# Minibinder designs against a RusA family endodeoxyribonuclease

The target is a RusA family crossover junction endodeoxyribonuclease from Atopobiaceae.

Target sequence: MSGRAVEAFLPMVPPRVTHNALEVHRVGGRATIGKSADLREAEAALGARVAKVAPDVPLSGPLRLQVRVCWPCGGRHGQGEPMCDKPDWDNFAKTFQDVLARCHVIRDDKDVVDARVAKAWADPAGIWFRVEEL

Starting binder: MLEKYLERLKKALKKAKETGNWEEFYDVADEVFDEAEKAGDVSIRELYKAYLENAEEASGFPSLKELIEELR

Computed backbone of the complex, before any changes:
């Protein structure tokens, strides 16, 4: 039987900071590796919107994920033009999946077994995604 | 109830298209979804779905719907 799905278009300017934005932090004089303040802010912005569409019970695997992330055209790019700037699609996908899991849209990132991620310039900017149980 | 939120989103989208001021649209969108969540009088997921199904009509820009269909 077909499983459940969550689909939404989140209107926002997507973050350009992703998991590749790590910092060295000093804790008690020791250096550690952790998320930057910018990455935490980006995840919070995503999470505030993603949380609103979380189902009562997280989707569980196997899952298919589809994402179209769109940045503002800004007078320099055409509607739907492929976006060839940072972030890399895989870094964005990793950040977005982490947010989906943290907000209880999906049970666990590992359950995503099939993914398609595309970057574009578009107005309105935002993130379309669909995640479905297979 | 869904219709009141959807109409606000469609109006803001149309205005942003006409003026080029997309920041105002994102602000309105945030307000509408926050209000709908607080009021609890609609399903947020249904509001997103309804908005997506009406995006081309509201914006006059067929490309958002086309972009999404390319992924499907």
């Amino acid at each position: 039987m077909s499983g459940r799905a969550v689909e939404a278009f989140l209107p926002m300017v997507p973050p350009r900071v992703t998991h590749n934005a790590l910092e060295v932090h000093r804790v008690g004089g020791r250096a550690t590796i952790g998320k930057s303040a910018d990455l935490r802010e980006a995840e919070a912005a995503l999470g505030a919107r993603v949380a609103k569409v979380a189902p009562d019970v997280p989707l569980s695997g196997p899952l298919r994920l589809q994402v179209r992330v769109c940045w503002p055209c800004g007078g320099r790019h055409g509607q739907g033009e492929p976006m060839c700037d940072k972030p890399d699609w895989d870094n964005f996908a990793k950040t977005f999946q982490d947010v989906l899991a943290r907000c209880h849209v999906i049970r666990d990132d590992k359950d995503v077994v099939d993914a398609r991620v595309a970057k574009a310039w578009a107005d309105p900017a935002g993130i379309w995604f669909r995640v479905e149980e297979l | 109830m869904l219709e009141k939120y959807l109409e606000r989103l469609k109006k803001a989208l149309k205005k942003a298209k006409e003026t080029g001021n997309w920041e105002e649209f994102y602000d309105v969108a945030d307000e509408v979804f926050d209000e709908a969540e607080k009021a609890g009088d609609v399903s947020i997921r249904e509001l997103y779905k309804a908005y997506l199904e009406n995006a081309e009509e509201a914006s006059g820009f067929p490309s958002l719907k086309e972009l999404i269909e390319e992924l499907r």

All structures and binding effects here, however plausible, are computed and not measured.

## Design 1

Changing binder isoleucine 44 to glutamate, arginine 45 to methionine, leucine 52 to lysine and leucine 67 to aspartate sharply lowers predicted binding. No reliable pose emerges. In the starting binder, these residues on helices 3 and 4 rest against target Lys52, Val53, Trp128 and Arg68. Placing three charges at formerly hydrophobic contacts may be too costly, and the starting binder remains the current lead.

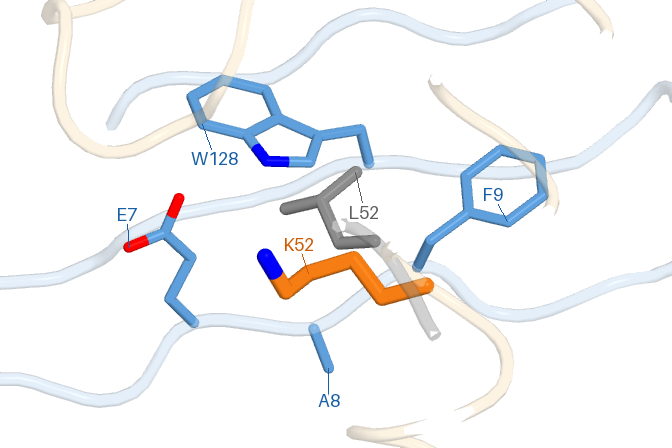
Leucine 52 to lysine near target Glu7, Phe9 and Trp128, with the old side chain gray, the new one orange and target residues blue. Only one of the repeated predictions is pictured each time, with dashes for its possible hydrogen bonds; the text counts only contacts that most of the models share.

## Design 2

After glutamate 37 to tyrosine and tyrosine 48 to histidine, the binder is predicted to bind more tightly. Tyr37, on helix 2, gives up a salt bridge to target Lys52 but still lies against it. His48, on helix 3, keeps contact with target Ala8, Leu10 and Val53 and adds a hydrogen bond to the Phe9 backbone, suggesting that a small polar ring suits this strand. Both edits enter the current lead.

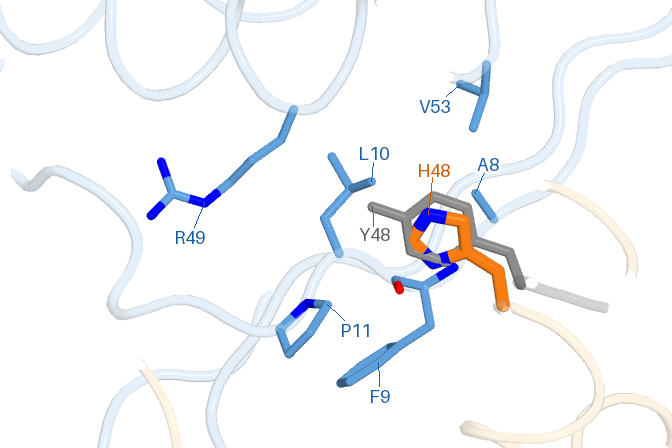
Tyrosine 48 to histidine beside target Ala8, Phe9, Leu10 and Val53.

## Design 3

With lysine 14 to glutamine, tryptophan 22 to phenylalanine, tyrosine 37 to isoleucine and arginine 45 to glutamate, the predicted verdict is impairment. Phe22 still meets target Asp123 and Pro124, and Ile37 still meets target Lys52, but the smaller side chains may cover less surface. Glu45 loses the arginine's faint contacts, and position 14 has no steady contact either way.

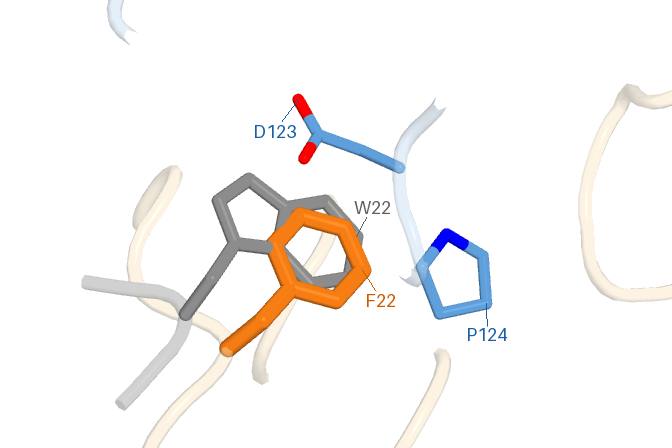
Tryptophan 22 to phenylalanine beside target Asp123 and Pro124.

## Design 4

Together, tryptophan 22 to asparagine, arginine 45 to phenylalanine, serine 59 to glutamine and leucine 71 to glutamine make predicted binding much weaker. The complex cannot be modelled with confidence. Polar amides may be poor substitutes for Trp22 against target Pro124 and for Leu71, on helix 4, against target Trp128.

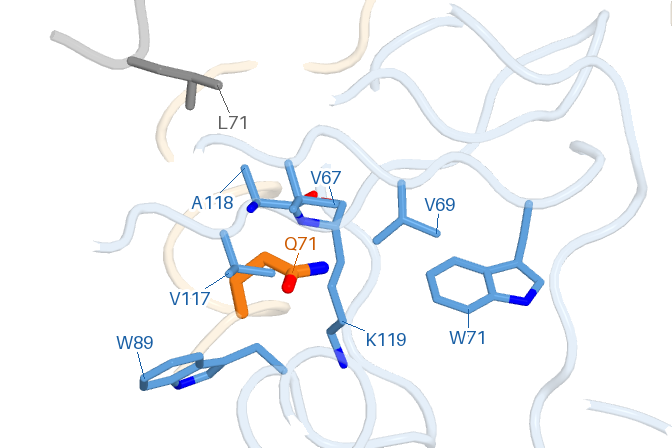
Leucine 71 to glutamine, overlaid on the earlier pose, near target Val67, Val69 and Val117.

## Design 5

Combining histidine 48 to tyrosine, serine 59 to alanine and phenylalanine 61 to tyrosine is predicted to be detrimental to binding relative to the current lead. Restoring Tyr48 removes the hydrogen bond to the target Phe9 backbone. Loop residue 61 also loses its packing against target Phe9 and Ala122, while Ala59 stays peripheral. Either loss could contribute.

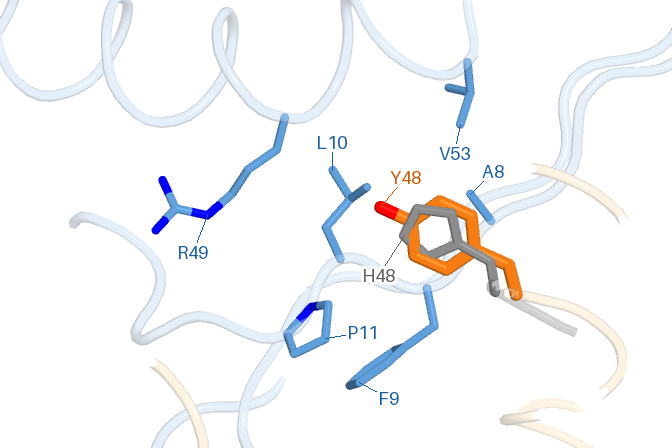
Histidine 48 to tyrosine beside target Ala8, Phe9, Leu10 and Val53.

## Design 6

The modelled outcome of phenylalanine 33 to leucine, isoleucine 44 to alanine and leucine 64 to lysine is a less stable complex. Residue 33 shifts from target Pro11 to Lys52, which Ala44 still touches. Loop residue 64 trades packing on target Trp128 for a salt bridge to Glu7. That bridge places it near target Arg130, where repulsion may offset the gain.

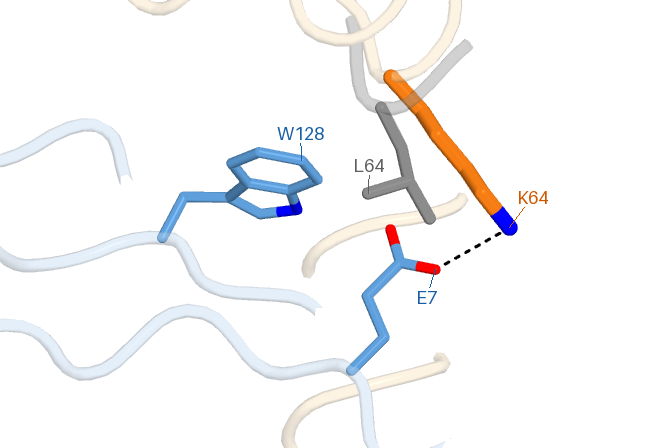
Leucine 64 to lysine near target Glu7 and Trp128.

## Design 7

Changing leucine 52 to threonine, alanine 55 to arginine and leucine 67 to valine lowers predicted binding. Thr52 loses target Trp128 and only grazes Phe9. Arg55 reaches target Pro124 and Val67 meets target Arg68, yet these contacts do not compensate. A charge may fit poorly beside the nonpolar proline ring.

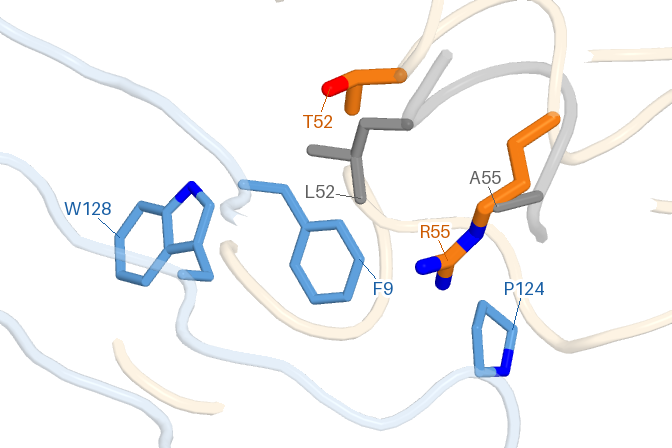
Leucine 52 to threonine and alanine 55 to arginine near target Phe9, Pro124 and Trp128.

## Design 8

After tyrosine 26 to phenylalanine, phenylalanine 61 to serine and leucine 67 to asparagine, the binder is expected to bind far more loosely. No dependable pose is found. In the current lead, Tyr26 on helix 2 sits against target Met12 and Val13 and hydrogen-bonds to the Ala125 backbone. Phenylalanine lacks the hydroxyl for such a bond, though the ring lost at position 61 may also matter.

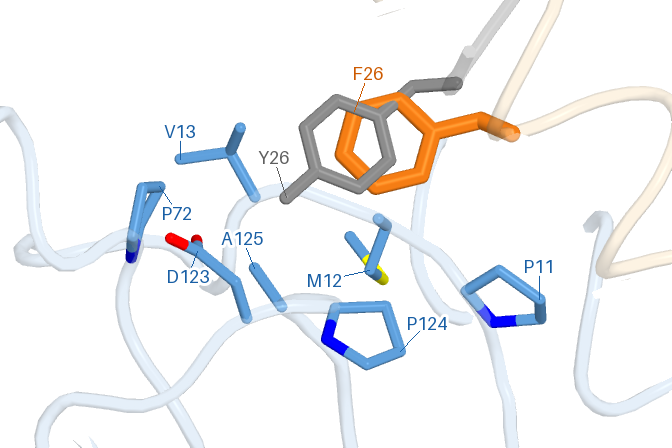
Tyrosine 26 to phenylalanine near target Met12, Val13 and Ala125.

## Design 9

With leucine 13 to alanine, tyrosine 37 to arginine, leucine 52 to alanine and phenylalanine 61 to glutamate, the predicted verdict is essentially no change. Residues 13, 52 and 61 lose packing on target Pro124, Trp128 and Phe9, respectively, and Arg37 approaches the like charge of target Lys52. Gains elsewhere, including a hydrogen bond from binder Arg45 to the target Ala54 backbone, do not clearly explain this tolerance. The edits are not kept.

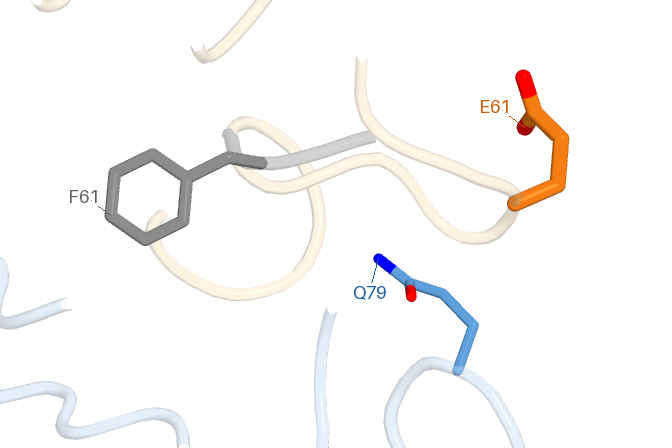
Phenylalanine 61 to glutamate near target Gln79, with the old binder overlaid on the new pose.

## Design 10

Together, aspartate 34 to leucine, leucine 52 to methionine, leucine 67 to valine and arginine 72 to methionine make predicted binding much weaker. No credible pose results. Removing the negative charge of Asp34, on helix 2 beside target Lys52, is one possible cause. The other edits alter residues near target Phe9, Arg68 and Arg116, and their effects cannot be separated.

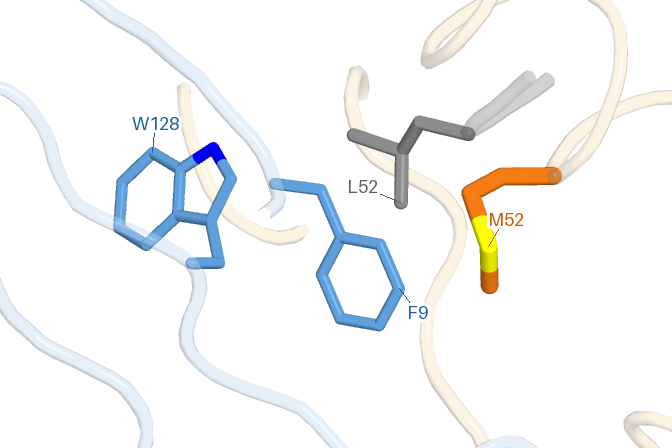
Leucine 52 to methionine near target Phe9 and Trp128.

## Design 11

Combining tryptophan 22 to glutamine, aspartate 34 to tryptophan, leucine 52 to tryptophan and leucine 71 to tyrosine is predicted to be very detrimental to binding. The binder has no well-defined placement. It again loses the ring against target Pro124 and the acid beside target Lys52, and the larger residues at 52 and 71 may crowd target Trp128.

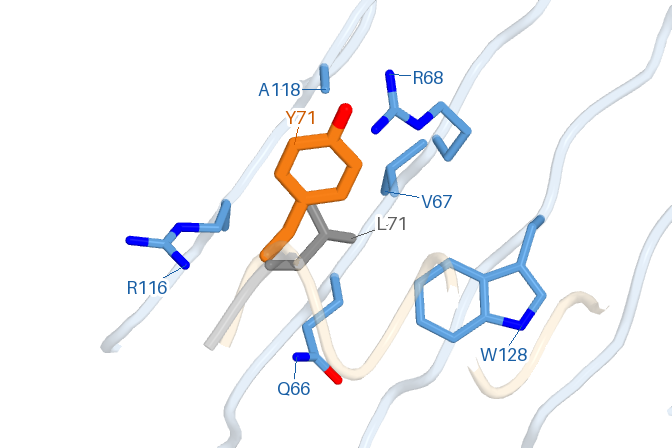
Leucine 71 to tyrosine, overlaid on the earlier pose, near target Gln66, Arg116 and Trp128.

## Design 12

The modelled outcome of methionine 1 to glutamine, tyrosine 51 to phenylalanine, proline 62 to tyrosine and leucine 64 to asparagine is a more stable complex. Tyr62 gives the loop a new contact with target Arg68, a plausible source of the gain. Phe51 and Asn64 retain target Phe9 and Trp128, respectively, and Gln1 makes no steady contact. Although helix 4 loses several interactions, all four edits join the current lead.

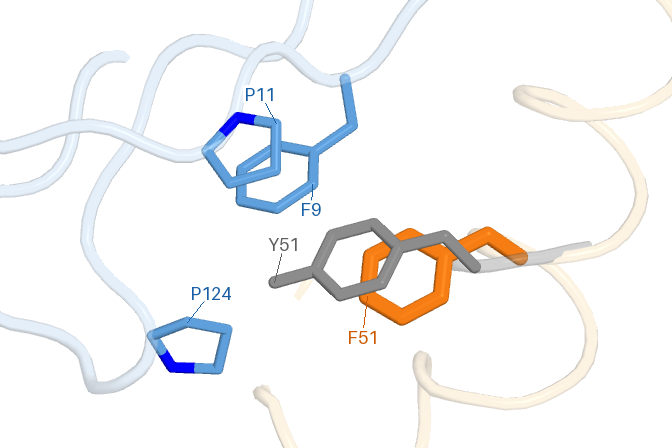
Tyrosine 51 to phenylalanine near target Phe9, Pro11 and Pro124.

## Design 13

Changing isoleucine 44 to glutamine, glutamate 57 to lysine and leucine 67 to lysine leaves predicted binding about the same. Gln44 settles against target Lys52, which the isoleucine only brushed. Positions 57 and 67 have no steady contact before or after, which may explain why they accept new charges. The current lead stands.

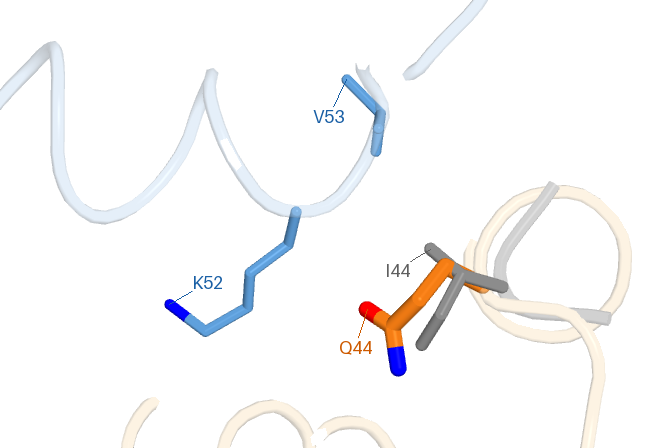
Isoleucine 44 to glutamine near target Lys52 and Val53.

## Design 14

After leucine 13 to methionine, tryptophan 22 to leucine, alanine 58 to glutamate and isoleucine 68 to alanine, the binder is predicted to bind more loosely. Met13 and Leu22 both stay on target Pro124, Glu58 has no steady partner, and Ala68 gains target Trp128. The contacts offer no clear cause, although leucine presents less surface than tryptophan.

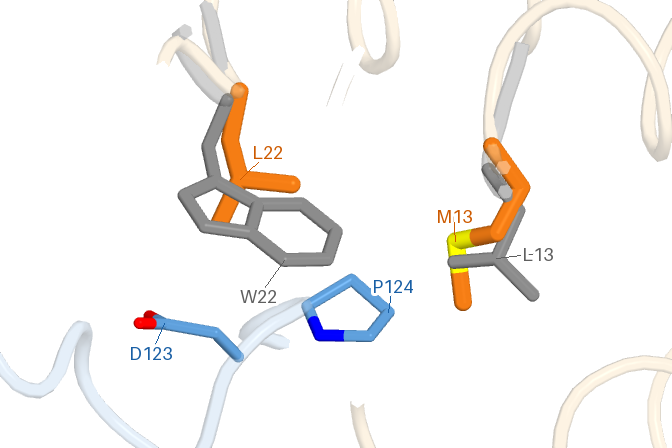
Tryptophan 22 to leucine and leucine 13 to methionine beside target Asp123 and Pro124.

## Design 15

With leucine 52 to proline and serine 59 to asparagine, the predicted verdict is impairment. Residue 52 loses target Phe9 and Trp128, and residue 59 loses target Pro124 and its backbone hydrogen bond to Gln79. The whole pose shifts, possibly because proline distorts helix 3.

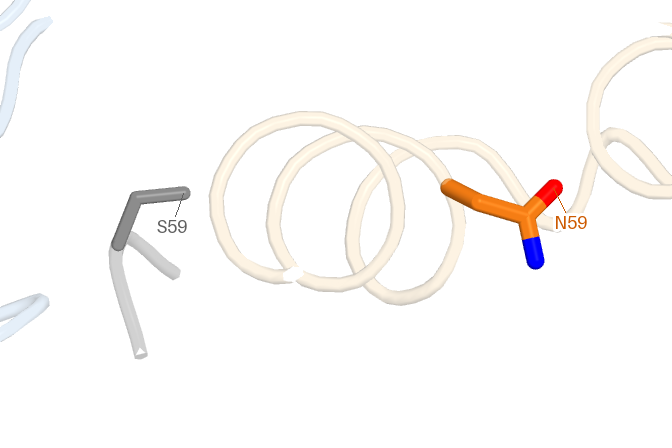
Serine 59 to asparagine, with the old binder overlaid on the new pose and no target residue close enough to draw.

## Design 16

Together, tyrosine 26 to asparagine and phenylalanine 33 to proline make predicted binding much weaker. No trustworthy pose remains. Asparagine is probably too short to replace Tyr26 among target Pro11, Met12, Val13 and Ala125. Proline removes another ring from target Pro11 and may disrupt helix 2.

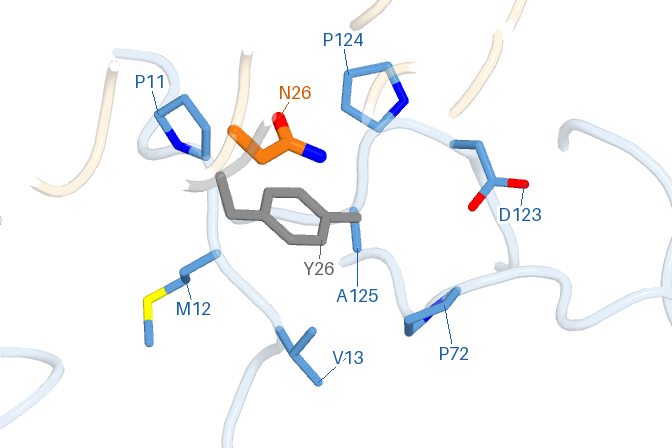
Tyrosine 26 to asparagine, overlaid on the earlier pose, near target Pro11, Met12, Val13 and Ala125.

## Design 17

Combining asparagine 54 to leucine, alanine 55 to leucine and leucine 67 to lysine is predicted to be highly beneficial for binding. Leu55, on helix 3, reaches both target Phe9 and Pro124, where alanine made no steady contact, and binder Phe51 gains target Pro11. Leu54 has no steady contact and Lys67 only skims target Gln66, so hydrophobic filling by Leu55 is the likeliest explanation, though it is not tested alone. The gain comes despite loss of the His48 hydrogen bond. All three edits enter the current lead.

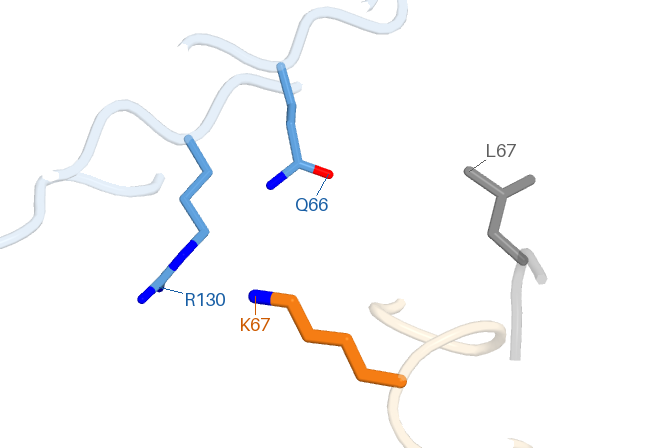
Leucine 67 to lysine near target Gln66 and Arg130, with the old binder overlaid on the new pose.

## Design 18

The modelled outcome of isoleucine 44 to tryptophan, leucine 52 to asparagine and phenylalanine 61 to tyrosine is a complex of about equal stability. Trp44 gains packing on target Val6 and Val53, while Asn52 loses target Trp128. Residue 61 moves from target Arg68, Cys70, Gly80 and Ala122 to Pro124. Gains and losses may cancel, and the edits are not kept.

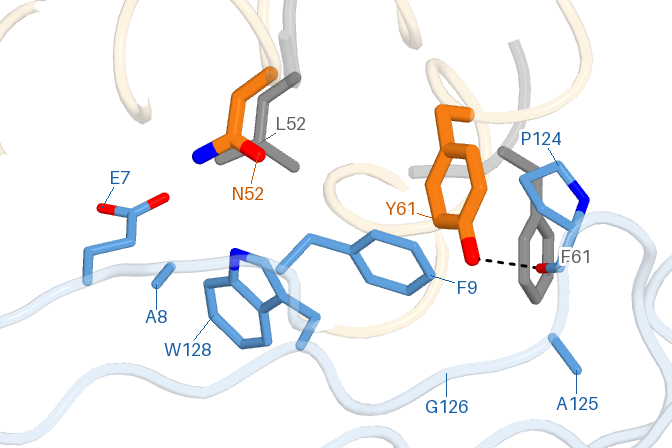
Phenylalanine 61 to tyrosine and leucine 52 to asparagine near target Phe9, Pro124 and Trp128.

## Design 19

Changing aspartate 30 to lysine and tyrosine 37 to methionine sharply lowers predicted binding. Met37 keeps contact with target Lys52, whereas Lys30, on helix 2, loses the salt bridge to target Arg49. The charge reversal facing this basic helix is the more likely cause.

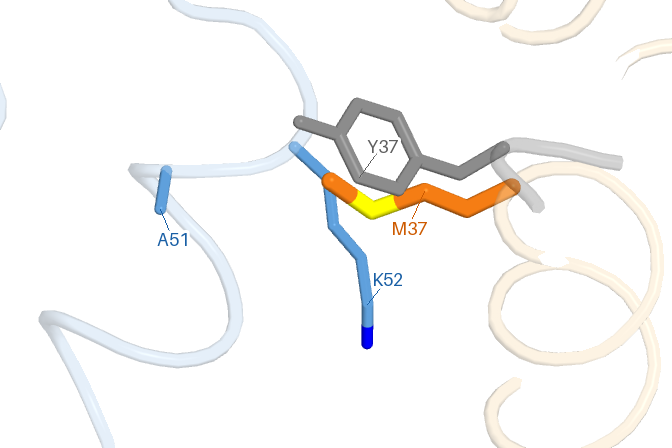
Tyrosine 37 to methionine near target Ala51 and Lys52.

## Final design and what the target favors

Design 17 is the best overall. It carries the edits of designs 2, 12 and 17, has a confidently modelled interface and is predicted to bind far better than the starting binder.

Final binder: QLEKYLERLKKALKKAKETGNWEEFYDVADEVFDEAYKAGDVSIRELHKAFLELLEEASGFYSNKEKIEELR

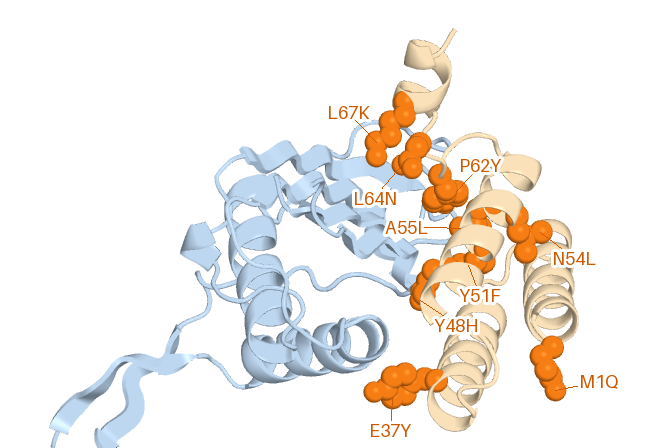
The final complex, with the target pale blue, the binder pale orange and side chains that differ from the start as orange spheres.

The predictions favor hydrophobic coverage of target Phe9, Pro11 and Pro124, supplied by binder Trp22, Phe25, Tyr26, Phe51 and Leu55. Polar partners complete the interface. Binder Tyr26 hydrogen-bonds to the target Ala125 backbone, and the acids Asp30 and Asp34 pair with target Arg49 and Lys52. In the final model, loop residue Tyr62 also packs against target Phe9 and Pro124 and hydrogen-bonds to Gln79 and the backbone of Asp123 and Pro124. Binder His48 rests on target Ala8 and Val53, and Asn64 hydrogen-bonds to target Glu7.

Binder positions 44, 52, 61 and 67 appear more adaptable, since each changes in a design with no predicted loss. The predictions argue against shrinking Trp22, replacing Tyr26, removing the acids at 30 and 34, or placing proline in helices 2 and 3. Because every design combines edits, these preferences for individual positions remain inferences.